# Nanobody replacements at the phenylalanine loop of a Papaver S-protein homolog

A phenylalanine in a loop of the target, an S-protein homolog from Papaver, sits among several side chains of a 125-residue nanobody. All structures and outcomes described here are computed, not measured. Both chains are numbered sequentially.

Target: MMIVSRKLKCLSLFSSMVVFAVLATECSSQRTVPLGSWDPVHVSVANDISEGVELHIHCRSKEDDLGEHTLTYGNQFDWKFRIDLFVRTLFSCNMSWTDVDGKLVRGGYAMYNAERDWYRCENQCHFSVRKDCVYGYFKAKDAFECVYRFPGKAD

Starting nanobody: QVQLVESGGGSVQAGGSLRLSCAASGSTSSIYALGWFRQAPGKEREGVAALIKRGGKTYYADSVKGRFTVSLDNAKNTVYLQMNSLKPEDTALYYCAARRRGPDPYSDEEPPVYWGQGTQVTVSA

At the start, target Phe86 meets binder Ala33, Phe37, Ala50, Ala97, Arg99 and Val113. CDR2 lies against target Leu85, Trp118 and Tyr119, while CDR3 reaches target Lys62, Arg88, Asn113 and Glu115. Each variant is built on and compared with the working design, the best so far.

## Y32D+G35E

Y32D+G35E ranks far lower than the starting design, with no reliable binding pose. Tyr32 in CDR1 rests against target Glu115, and Gly35 grazes target Phe86. The replacements could put one carboxylate beside another and crowd the phenyl ring, but their effects are not separated.

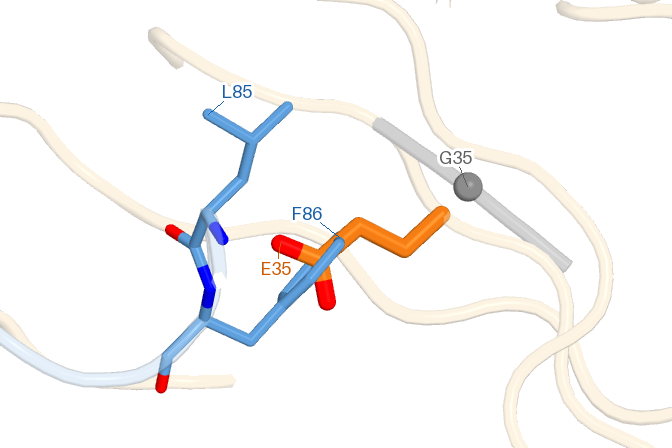
G35E laid onto the earlier pose near target Leu85 and Phe86, with old side chains gray, new ones orange and target residues blue. Dashes in these pictures mark polar contacts in a single prediction; some don't hold up in repeat predictions, and the text doesn't count them.

## R99E

R99E is predicted to weaken binding greatly. Arg99 in CDR3 forms a salt bridge with target Glu115, hydrogen-bonds to the target Leu85 backbone and lies against target Phe86. Glutamate yields no dependable pose, probably because it repels Glu115 and cannot donate that hydrogen bond.

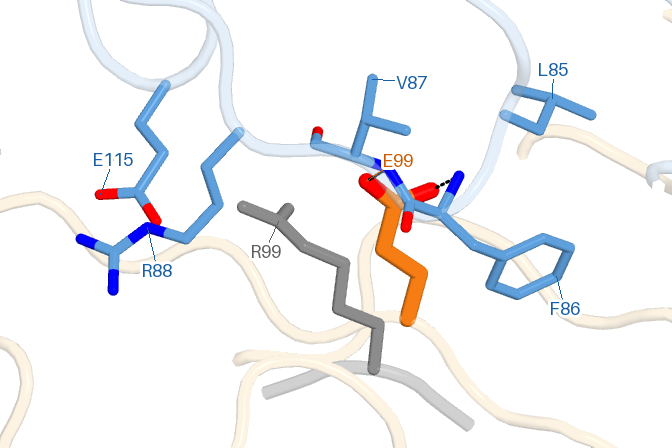
R99E beside target Leu85, Phe86, Arg88 and Glu115.

## S107T+D108Q

S107T+D108Q scores level with the working design and is not kept. In CDR3, Thr107 preserves the backbone hydrogen bond to target Arg88. Gln108 touches target Lys62, as aspartate does, and also reaches target Leu90 without evident benefit.

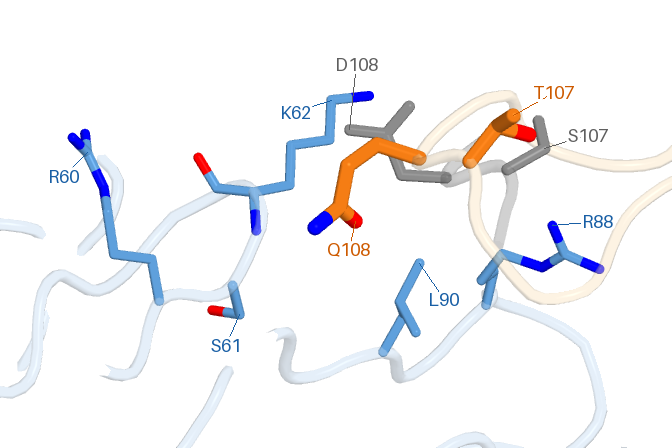
S107T+D108Q near target Lys62, Arg88 and Leu90.

## R100E

R100E leaves the ranking essentially unchanged and is set aside. Neither side chain at this CDR3 position makes a lasting target contact, which likely explains why charge reversal is tolerated.

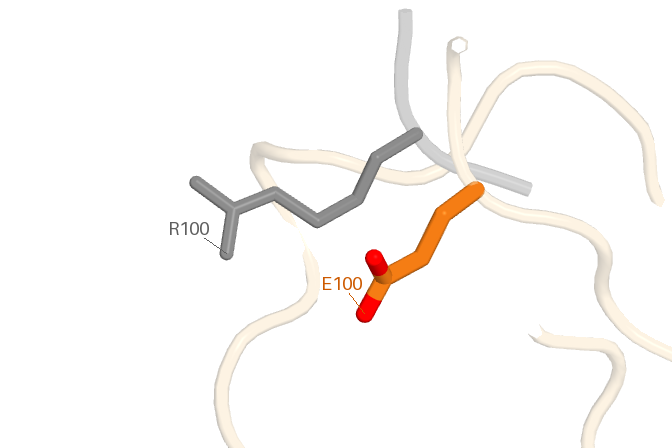
R100E, with no target residue close enough to draw.

## A50L+E110S

A50L+E110S scores far below the working design, and its placement is uncertain. Ala50 in CDR2 touches target Phe86, and Glu110 in CDR3 hydrogen-bonds to the target Arg88 backbone. Leucine may be too bulky, serine too short, or both.

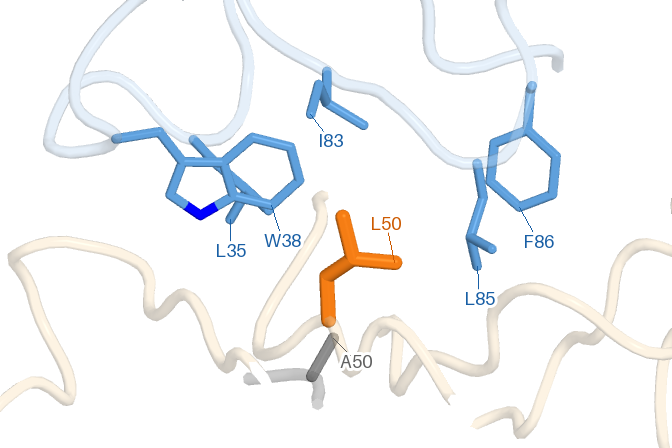
A50L near target Leu35, Trp38, Leu85 and Phe86.

## R101F

R101F ranks higher and enters the working design. Arg101 in CDR3 only brushes target Glu115, whereas phenylalanine settles against it, suggesting that a flat ring fits this surface better than a flexible charged chain. Binder Tyr32 gains contact with target Leu85, Ile52 reaches target Tyr119, and Glu110 forms a salt bridge with target Lys62. Binder Ala50 loses contact with target Phe86.

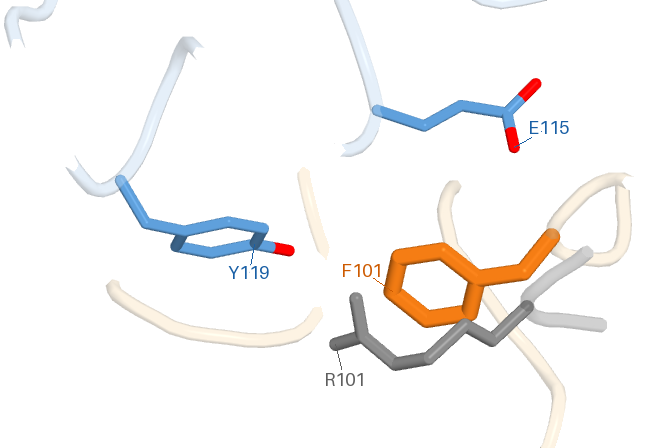
R101F beside target Glu115 and Tyr119.

## A33Y

A33Y is predicted to weaken binding sharply. The methyl group of Ala33 in CDR1 nestles against target Leu85 and Phe86. Tyrosine gives no credible pose, plausibly because its ring does not fit there.

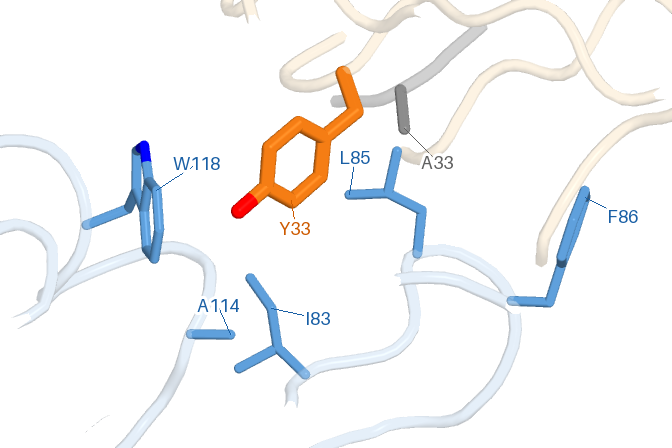
A33Y among target Ile83, Leu85, Phe86 and Trp118.

## E110F

E110F ranks much lower. Binder Glu110 pairs with target Lys62, touches target Val87 and accepts a hydrogen bond from the target Arg88 backbone. Phenylalanine can make neither polar interaction, which may be why no convincing complex emerges.

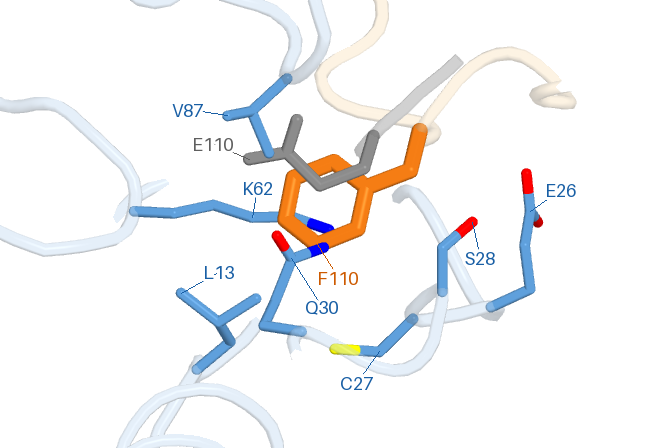
E110F near target Gln30, Lys62 and Val87.

## Y32V

With Y32V, the design scores far below the working design. Binder Tyr32 now spans target Leu85 and Glu115. Valine is hydrophobic but probably too short to reach both, and the pose becomes unreliable.

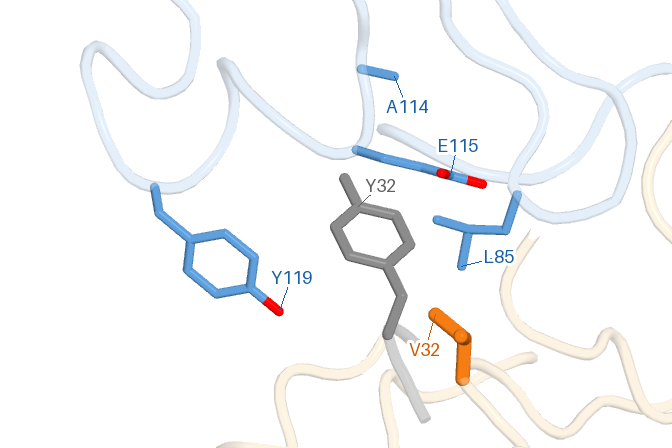
Y32V near target Leu85, Glu115 and Tyr119.

## Y59H

Y59H ranks about the same and is not adopted. Tyr59 in CDR2 lies against target Ser37 and Leu85. Histidine keeps Ser37 and trades Leu85 for target Trp38, so either ring appears to suit this position.

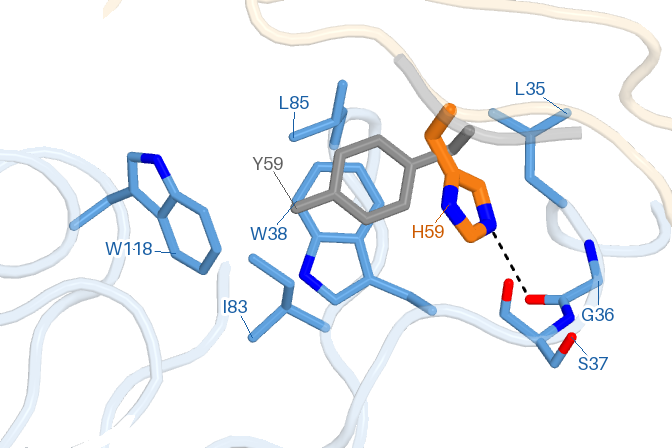
Y59H near target Ser37, Trp38 and Leu85.

## Y32T

Y32T is predicted to weaken binding considerably. No trustworthy pose remains once threonine replaces the ring lying against target Leu85 and Glu115. Aspartate, valine and threonine are all smaller than tyrosine, suggesting a need for its reach and broad face.

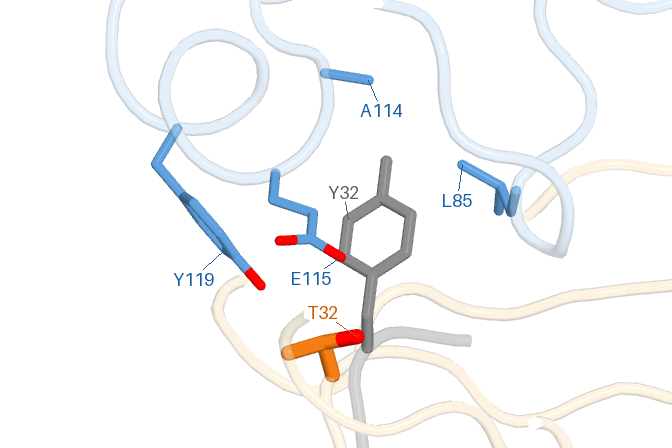
Y32T near target Leu85, Glu115 and Tyr119.

## A33P

A33P falls far below the working design in score and gives no well-defined pose. Proline may distort the binder backbone or crowd target Leu85 and Phe86, which alanine touches. Together with the tyrosine result, this suggests a tight space that tolerates little change in shape.

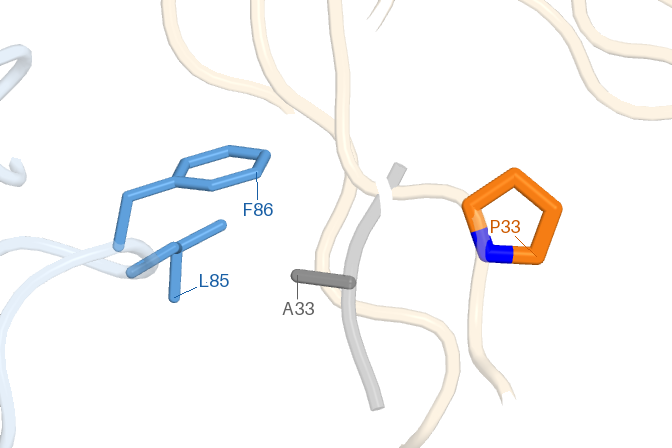
A33P laid onto the earlier pose beside target Leu85 and Phe86.

## I52R

I52R scores above the working design and is carried forward. Ile52 in CDR2 contacts target Leu85, Trp118 and Tyr119, and arginine retains the first two. Binder Lys57 leaves Trp118 and forms a salt bridge with target Asp39, while binder Arg54 and Tyr59 lose contact with target Tyr119 and Ser37, respectively. The gain may reflect the new salt bridge and arginine's ability to lie along an aromatic ring.

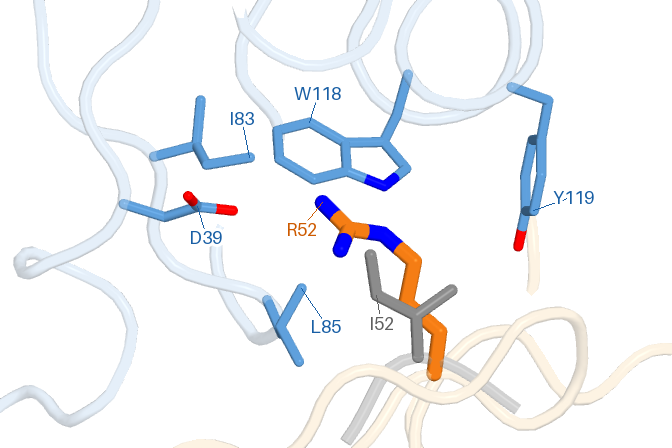
I52R near target Asp39, Leu85, Trp118 and Tyr119.

## P103S+P105D

P103S+P105D is predicted to strengthen binding, and both CDR3 replacements are kept. Pro103 skims target Arg88, while serine makes no persistent contact. Asp105 preserves proline's backbone hydrogen bond to target Asn113 and adds contact with target Arg116, whose positive charge may suit it. Binder Arg54 regains target Tyr119, Glu110 again pairs with target Lys62, and framework Glu46 loses contact with target Val33. Neither replacement can be credited alone.

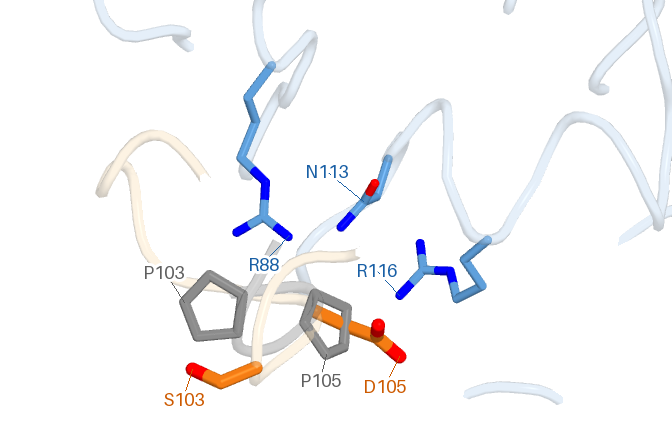
P103S+P105D near target Arg88, Asn113 and Arg116.

## R100L

R100L scores on a par with the working design and is not retained. Leucine, like arginine and glutamate, finds no stable partner on the target. Binder Asp105 loses its contact with target Arg116 at no apparent cost.

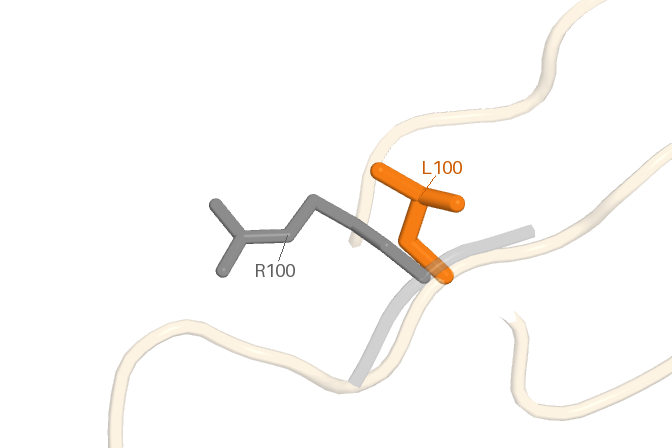
R100L, with no target residue within drawing range.

## R99E on the updated working design

R99E again ranks far lower, without a dependable pose. Binder Arg99 now hydrogen-bonds to the backbones of both target Leu85 and Val87, while keeping its contacts with target Phe86 and Glu115. These interactions appear to outweigh any repulsion from nearby target Arg88.

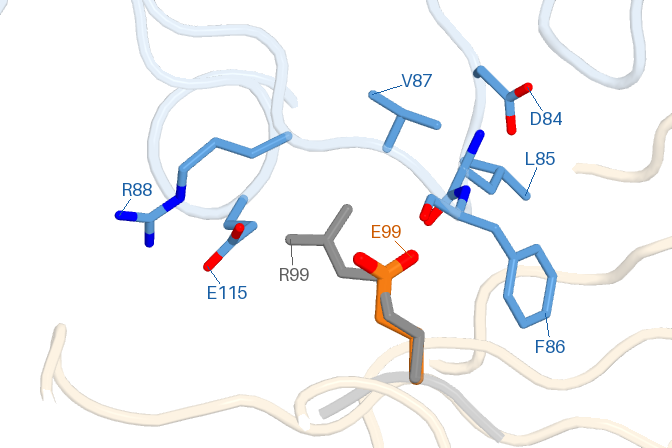
R99E laid onto the earlier pose near target Leu85, Phe86, Val87, Arg88 and Glu115.

## R99Q+G102D

R99Q+G102D scores far below the working design. Binder Gln99 still touches target Phe86 and hydrogen-bonds to its backbone and to target Glu115, but the salt bridge and the bonds to target Leu85 and Val87 disappear. At binder position 102, glycine's backbone bond to Glu115 gives way to aspartate's salt bridge with target Arg88 and backbone bond to target Asn113.

Binder Asp104 loses its backbone bond to Arg88, and Asp105 loses target Asn113 and Arg116, although binder Glu46 and Ala50 regain target Val33 and Phe86. The new contacts seem not to compensate for a rearranged CDR3, and either replacement could be responsible.

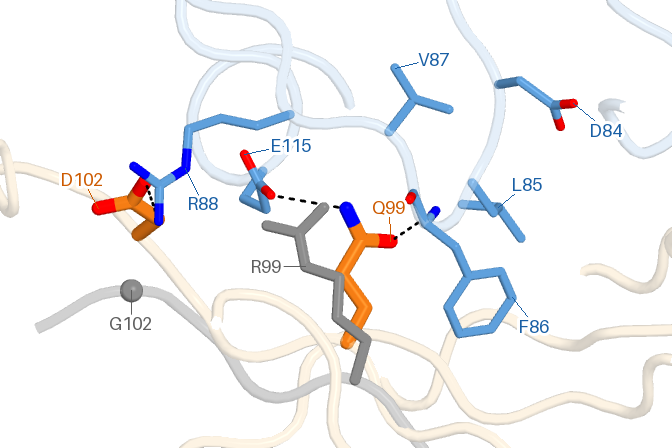
R99Q+G102D near target Leu85, Phe86, Arg88 and Glu115.

## The final design

The best design carries I52R+R101F+P103S+P105D. It ranks far higher than the start, and its interface is predicted with confidence.

Final nanobody: QVQLVESGGGSVQAGGSLRLSCAASGSTSSIYALGWFRQAPGKEREGVAALRKRGGKTYYADSVKGRFTVSLDNAKNTVYLQMNSLKPEDTALYYCAARRFGSDDYSDEEPPVYWGQGTQVTVSA

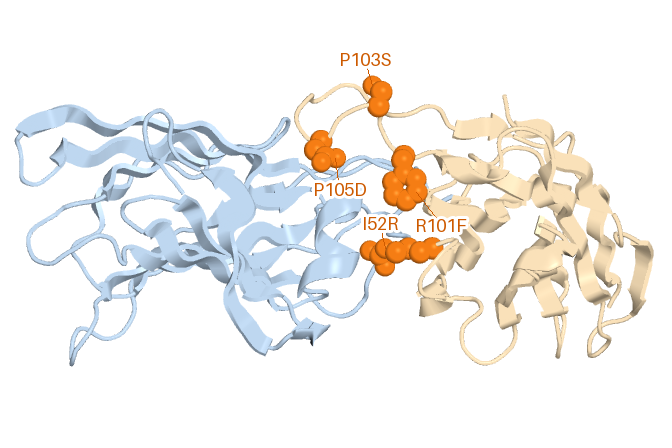
The final complex, with the target pale blue, the binder pale orange and side chains that differ from the start as orange spheres.

## What the target wants from a binder

The predictions favor a close fit around target Leu85 and Phe86, with alanine at binder position 33 and tyrosine at 32. Arginine is favored at 99, where it links that loop's backbone to target Glu115, and glutamate at 110, facing target Lys62 and the Arg88 backbone. Binder Gly35, Ala50 and Gly102 are prudent to keep, although they are tested only in paired replacements.

The modelled gains come from the surrounding surface: phenylalanine at binder 101 against target Glu115 and Tyr119, arginine at 52 against target Leu85 and Trp118, and Ser103 together with Asp105 near target Asn113 and Arg116. Binder positions 59, 100, 107 and 108 tolerate the replacements tried. The predictions disfavor small side chains at 32, a large ring or proline at 33, negative charge at 99 and a nonpolar ring at 110.